Student: Here is the target, the antirestriction protein ArdA from Leuconostoc: MIKFSEIKIFVGAVNVPSLGQWFTLPVSPNRVTQVLTEKGAIGSGTGNEEIIISDYEAPFKIDPYESIVKLNNMVESAKRAVENGVDEQTLADLYSHG

And here is the starting antibody Fv: VH: DVQLQESGPSLVKPSQTLSLTCSVTGDSVTSNFWSWIRKFPGNRLEYMGYVSYEGSTYYNPSLKSRISITRDTSKNQYYLDLNSVTTEDTATYYCANNNPGYWGQGTLVTVSA VL: DIVLTQSPATLSVTPGNSVSLSCRASQSVDIFLHWYQQKSHESPRLLIKFISIRESGIPSRFSGSGSGTDFTLSINSVETEDFGMYFCQQLLDIPTTFGGGTKLEIK

How does it sit?

Tutor: Numbering each chain sequentially, the light chain lies against the target's helical residues, including Ser77, Arg80, Leu91 and Leu94. The heavy chain meets target Glu83 to Asp87, around the Gly85–Val86 loop. All structures and outcomes here are computed, not measured. Each variant is compared with the reference, the best design so far.

Student: Heavy-chain Asn98, in CDR-H3, hydrogen-bonds to target Asn84's backbone. After p.Asn98Arg, how well does the antibody bind?

Tutor: Less well, by prediction. Arginine forms a salt bridge with target Asp87, but that apparently cannot offset losing its backbone bond and some neighbouring packing.

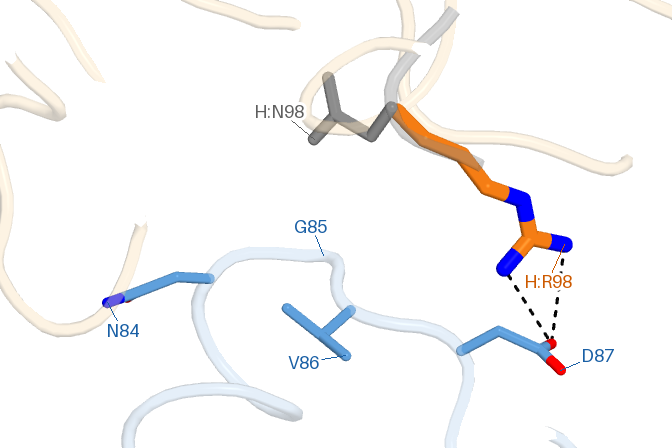
Heavy-chain p.Asn98Arg near target Asn84 and Asp87, with the old side chain gray, the new one orange and target residues blue. These views use one predicted model apiece and draw its polar contacts as dashes; the text goes by what most predictions agree on, which may be fewer bonds.

Student: Heavy-chain Tyr53 bonds to target Asp87, and light-chain Phe32 contacts target Ser77, Ala78, Ala81, Val86 and Leu91. How does heavy-chain p.Tyr53Asn + p.Asn98Gln with light-chain p.Phe32Asp change binding?

Tutor: It erodes predicted binding severely, leaving no reliable pose. Charge on that largely nonpolar patch is one suspect.

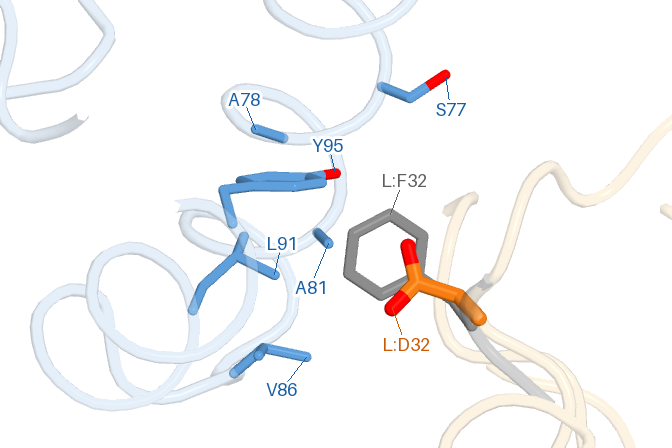
Light-chain p.Phe32Asp, overlaid on the reference pose near target Ala81 and Leu91.

Student: Heavy-chain Phe33 rests on target Gly85, light-chain Leu92 on target Ser77 and Arg80. What does heavy-chain p.Phe33Tyr + p.Asn98Arg with light-chain p.Phe32Ile + p.Leu92Tyr do to the complex?

Tutor: It weakens the modelled complex greatly, and placement becomes uncertain. Losing the light-chain Phe32 ring may contribute.

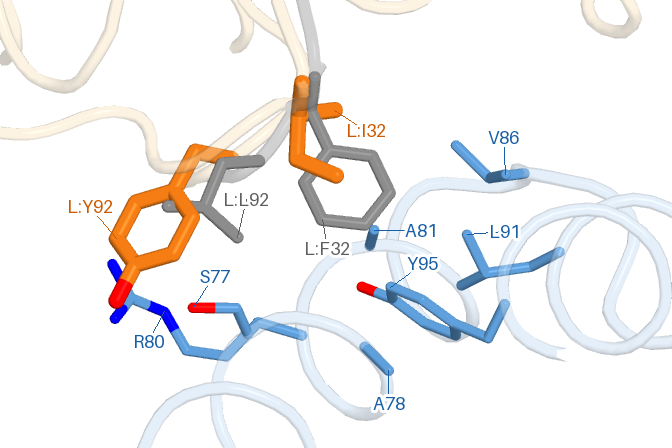
Light-chain p.Phe32Ile + p.Leu92Tyr, overlaid on the reference pose near target Arg80 and Ala81.

Student: Heavy-chain Tyr50 bonds to target Glu83's backbone, heavy-chain Asn99 to the backbone of target Gly85 and Asp87. Light-chain Ile31 and Ile53 touch target Tyr95 and Leu94, respectively. Is heavy-chain p.Tyr50Val + p.Asn99Leu with light-chain p.Ile31Thr + p.Ile53Leu an upgrade?

Tutor: No, a predicted downgrade. The pose shifts: heavy-chain Leu99 reaches target Val86 and Thr90, but both light-chain contacts fade and the Glu83 bond disappears, probably outweighing the gain.

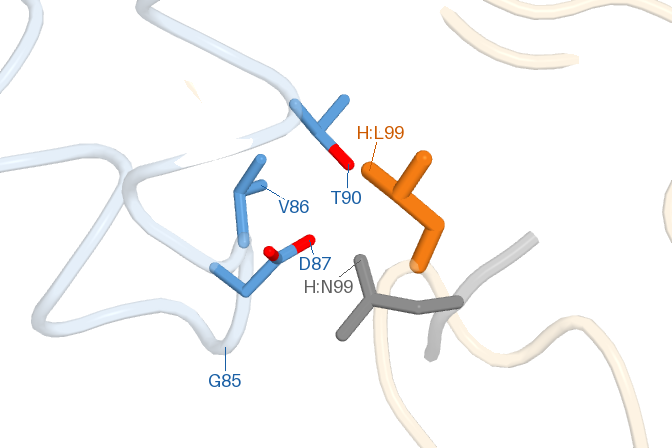
Heavy-chain p.Asn99Leu beside target Val86 and Thr90.

Student: At positions touching the target's loop and Tyr95, how well does heavy-chain p.Asn98Arg + p.Asn99Thr with light-chain p.Ile31Leu bind?

Tutor: Probably far less well, with no dependable pose. Replacing both asparagines may remove too many backbone bonds.

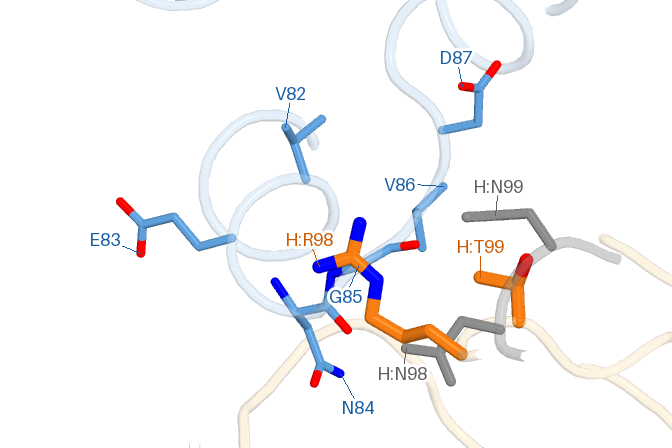
Heavy-chain p.Asn98Arg + p.Asn99Thr, overlaid on the reference pose along target Val82 to Asp87.

Student: Heavy-chain Asn99 also packs against target Val86 and Asp87. How does p.Asn99Thr alone change binding?

Tutor: It erodes predicted binding. Threonine keeps only the Val86 contact, so the lost hydrogen bonds seem important in this setting.

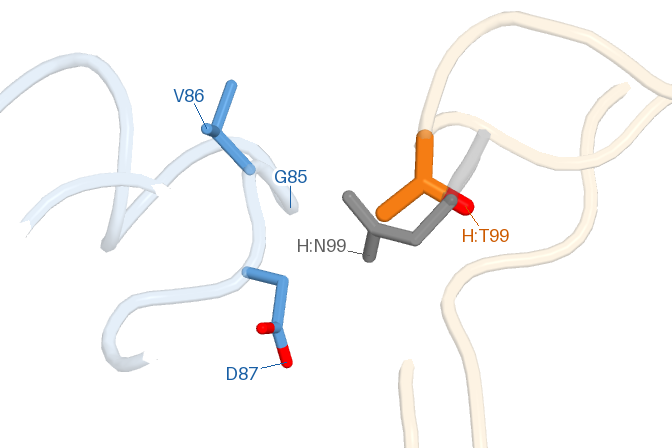
Heavy-chain p.Asn99Thr beside target Gly85, Val86 and Asp87.

Student: Light-chain Asp30 bonds to target Ser77, and light-chain Phe50 covers target Val86 and Leu94. What does heavy-chain p.Tyr50Arg with light-chain p.Asp30Glu + p.Phe32Ile + p.Phe50Met do to the complex?

Tutor: It weakens it sharply in the model, which finds no trustworthy pose. Removing three aromatic rings plausibly costs too much packing.

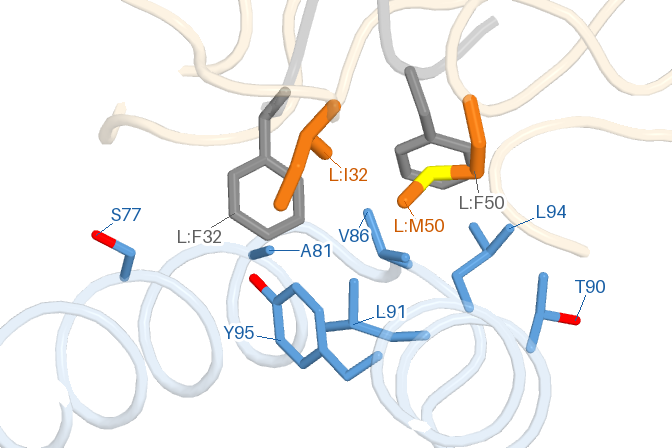
Light-chain p.Phe32Ile + p.Phe50Met near target Ala81, Val86 and Leu94.

Student: Light-chain Asp93, in CDR-L3, forms a salt bridge with target Arg80. Is p.Asp93Gln an upgrade?

Tutor: No, a computed downgrade. Neutral glutamine only grazes target Arg80 and Asn84, apparently offering nothing to replace the bridge.

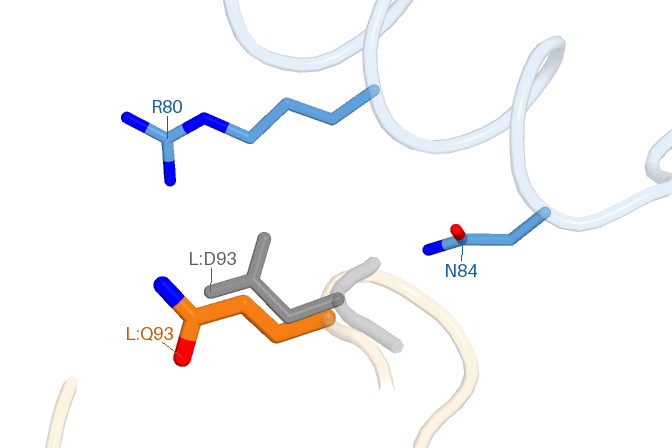
Light-chain p.Asp93Gln near target Arg80 and Asn84.

Student: Light-chain Ile94 leans on target Asn84. After heavy-chain p.Tyr50Ile with light-chain p.Ile31Leu + p.Ile94Leu, how is binding?

Tutor: Probably weaker. Both leucines retain contact, and light-chain Leu31 adds target Leu94. The likelier cost is heavy-chain Ile50, which cannot make tyrosine's bond to target Glu83.

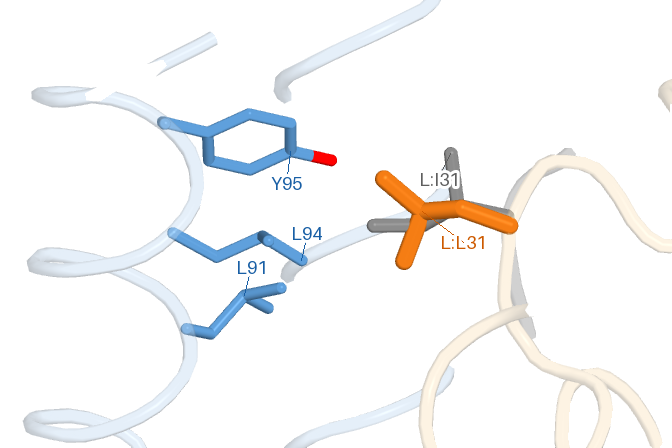
Light-chain p.Ile31Leu near target Leu94 and Tyr95.

Student: Light-chain Leu91 brushes target Ala81, Asn84 and Val86. How does heavy-chain p.Tyr53Leu with light-chain p.Asp30Pro + p.Phe50Asp + p.Leu91Gly change binding?

Tutor: Predicted binding falls steeply, with no convincing pose. Aspartate facing hydrophobic target Val86 and Leu94 is one possible cause.

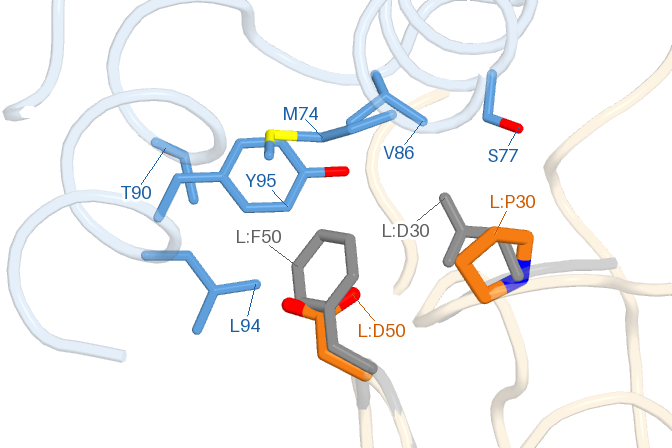
Light-chain p.Asp30Pro + p.Phe50Asp, overlaid on the reference pose near target Ser77 and Leu94.

Student: Light-chain Thr96 has no lasting target contact. What does p.Thr96Ser do to the complex?

Tutor: Nothing notable in the prediction. Serine just skims target Asn84, so the missing methyl seems unimportant. The reference stays.

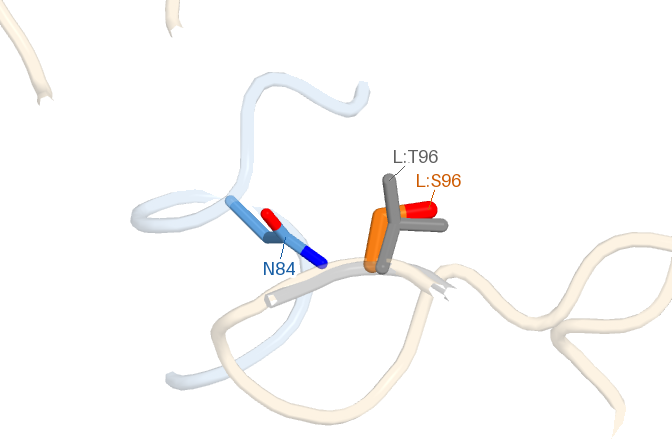
Light-chain p.Thr96Ser near target Asn84.

Student: Back at light-chain Ile94, against target Asn84, is p.Ile94Lys an upgrade?

Tutor: Yes, a predicted upgrade, and the new reference. Lysine still packs there, while heavy-chain Asn98 gains target Gly85 and heavy-chain Asn99 loses its packing on target Asp87. Contacts hardly explain the gain, though positive charge may suit nearby target Glu83.

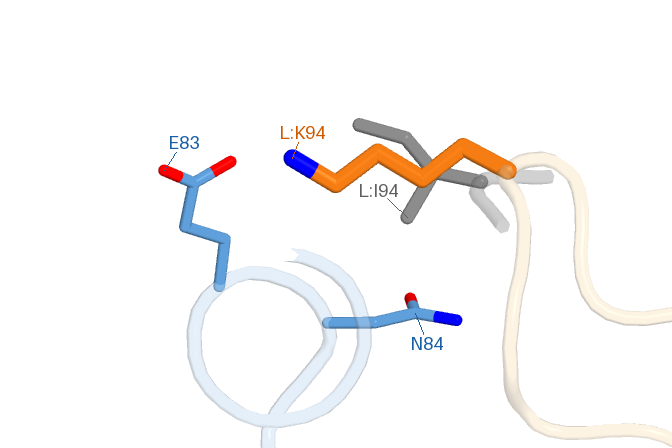
Light-chain p.Ile94Lys beside target Glu83 and Asn84.

Student: Heavy-chain Phe33 and Asn98 now touch target Asn84 and Gly85, and light-chain Thr96 bonds to that Asn84. After heavy-chain p.Phe33Gly + p.Asn98Ser with light-chain p.Phe50Val + p.Thr96Ser, how is binding?

Tutor: Probably much weaker, and the pose is unresolved. Shrinking four contacting side chains together may leave gaps.

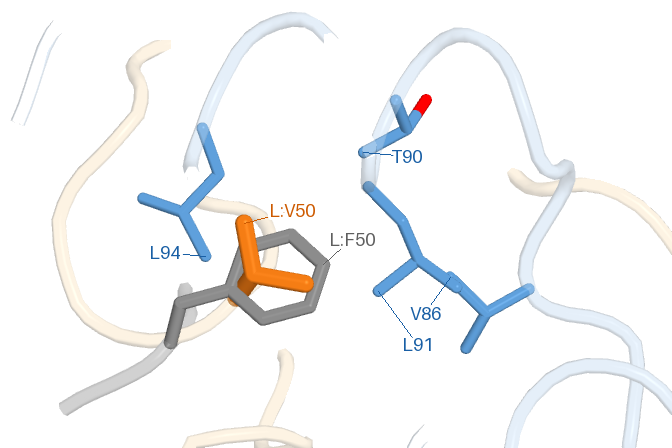
Light-chain p.Phe50Val near target Val86, Leu91 and Leu94.

Student: Heavy-chain Asn98 still bonds to target Asn84's backbone. How does p.Asn98Arg change binding in this reference?

Tutor: It erodes predicted binding again. Arginine keeps that bond but loses target Gly85. The contacts leave the cause unclear; perhaps it fits the loop poorly.

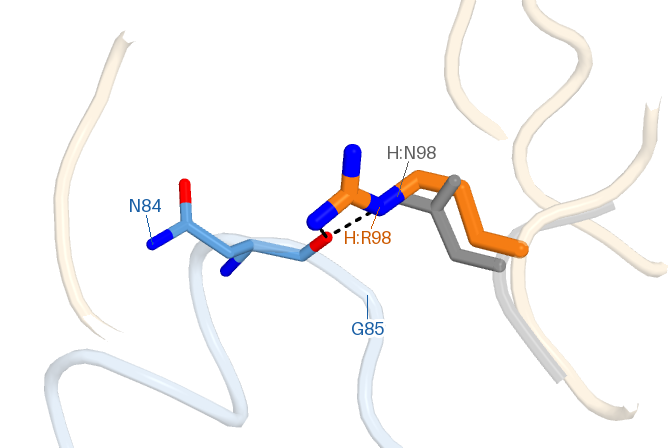
Heavy-chain p.Asn98Arg beside target Asn84 and Gly85.

Student: Heavy-chain Asn99 now barely reaches target Asp87, and heavy-chain Pro100 makes no steady contact. Light-chain Phe50 and Asp93 still meet target Val86, Leu94 and Arg80. What does heavy-chain p.Asn99Thr + p.Pro100Lys with light-chain p.Phe50Ile + p.Asp93Asn do to the complex?

Tutor: It strengthens the modelled complex, and all four carry forward. Heavy-chain Thr99 bonds to target Gly85's backbone, while Lys100 beside it stays clear. Light-chain Ile50 keeps the hydrophobic contacts, and light-chain Asn93 hydrogen-bonds to target Arg80 and, through its backbone, Asn84. Threonine may cost less now that asparagine was contributing little, but no mutation earns individual credit.

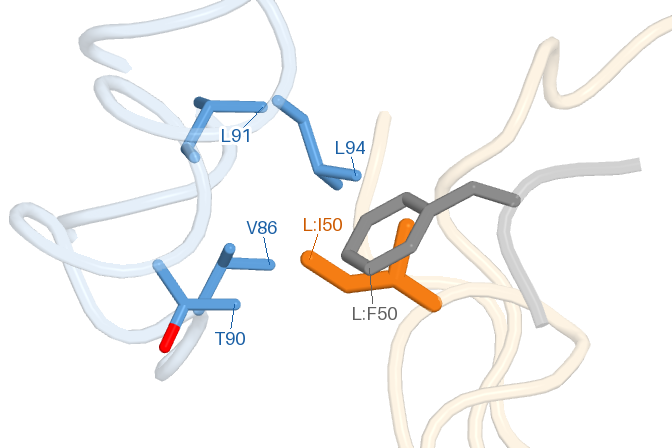
Light-chain p.Phe50Ile near target Val86, Thr90, Leu91 and Leu94.

Student: Here heavy-chain Phe33 touches target Glu83, heavy-chain Asn98 only grazes target Asn84 and Gly85, and light-chain Ile51 has no regular contact. Is heavy-chain p.Phe33Ser + p.Asn98Gln with light-chain p.Ile51Val an upgrade?

Tutor: Yes, by prediction, and this becomes the reference. Heavy-chain Gln98 bonds to the backbone of target Glu83 and Asn84, though heavy-chain Thr99 loses its bond. The serine and valine make no steady contact. Glutamine's longer reach may help, possibly with room freed by serine.

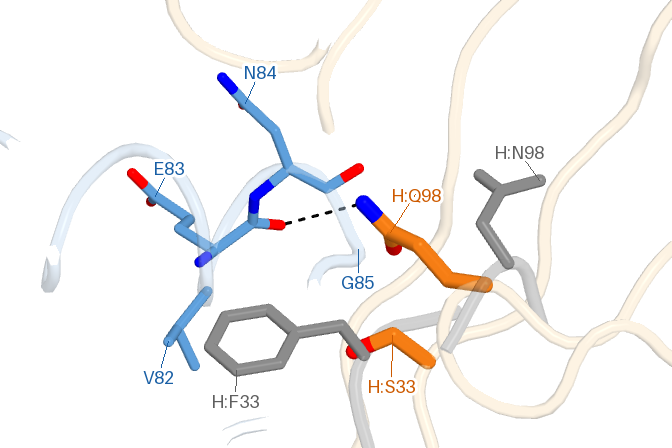
Heavy-chain p.Phe33Ser + p.Asn98Gln near target Glu83, Asn84 and Gly85.

Student: Light-chain Phe32 now lies against target Ser77, Ala81 and Leu91. After p.Phe32Leu, how is binding?

Tutor: Probably far weaker, with no credible pose. Leucine is hydrophobic too, so the broad, flat ring itself seems necessary.

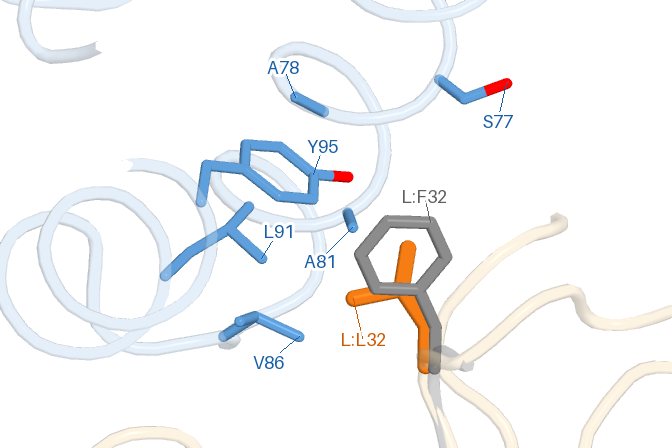
Light-chain p.Phe32Leu, overlaid on the reference pose near target Ser77, Ala81 and Leu91.

Student: Light-chain Ile50 nestles against target Val86, Thr90 and Leu91. How does p.Ile50Tyr change binding?

Tutor: It erodes predicted binding drastically, and no pose is secure. Phenylalanine fitted earlier, so the hydroxyl, or less room in this reference, may be responsible.

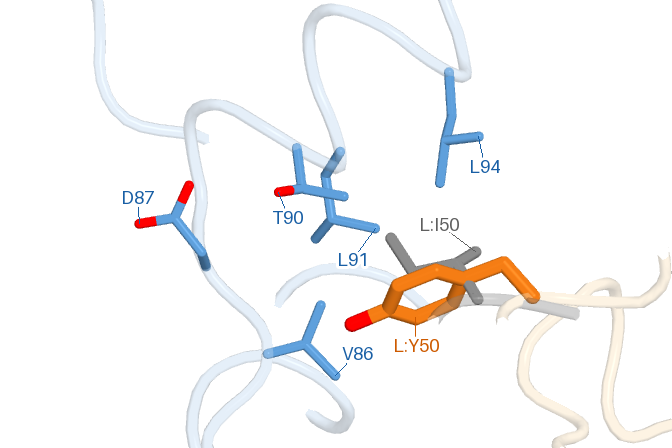
Light-chain p.Ile50Tyr near target Val86, Thr90 and Leu91.

Student: Which design is best overall?

Tutor: The one with heavy-chain p.Phe33Ser + p.Asn98Gln + p.Asn99Thr + p.Pro100Lys and light-chain p.Phe50Ile + p.Ile51Val + p.Asp93Asn + p.Ile94Lys. It is predicted to bind far better than the start, with a confidently modelled interface.

Its sequence is: VH: DVQLQESGPSLVKPSQTLSLTCSVTGDSVTSNSWSWIRKFPGNRLEYMGYVSYEGSTYYNPSLKSRISITRDTSKNQYYLDLNSVTTEDTATYYCANQTKGYWGQGTLVTVSA VL: DIVLTQSPATLSVTPGNSVSLSCRASQSVDIFLHWYQQKSHESPRLLIKIVSIRESGIPSRFSGSGSGTDFTLSINSVETEDFGMYFCQQLLNKPTTFGGGTKLEIK

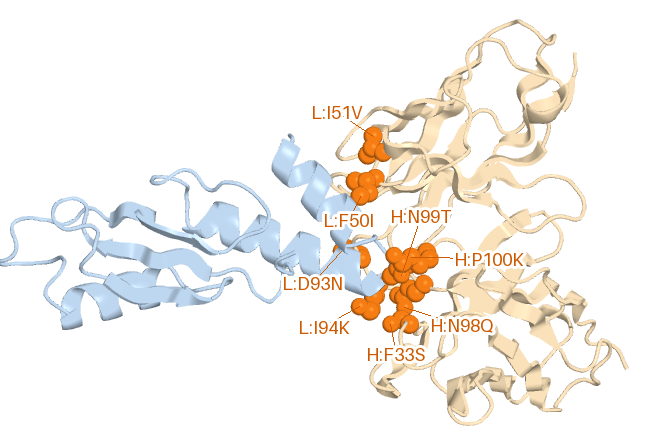
The final complex, with the target pale blue, the binder pale orange and side chains differing from the start as orange spheres.

Student: So what does this target want?

Tutor: The predictions favor hydrophobic cover for its helices: phenylalanine at light-chain 32 over target Ala81 and Leu91, and isoleucine at light-chain 50 against target Val86, Thr90 and Leu91.

They also favor polar partners around target Glu83 and Asn84. Heavy-chain Gln98 bonds to their backbone, and light-chain Lys94 ends up forming a salt bridge with that glutamate and a hydrogen bond with that asparagine. Light-chain Leu91 and Leu92 add packing and backbone bonds, while heavy-chain Thr99 and light-chain Thr96 rest on target Gly85 and Asn84, respectively.

They argue against replacing light-chain Phe32, against tyrosine at light-chain 50 or arginine at heavy-chain 98, and against giving up a salt bridge or backbone bond without a compensating contact.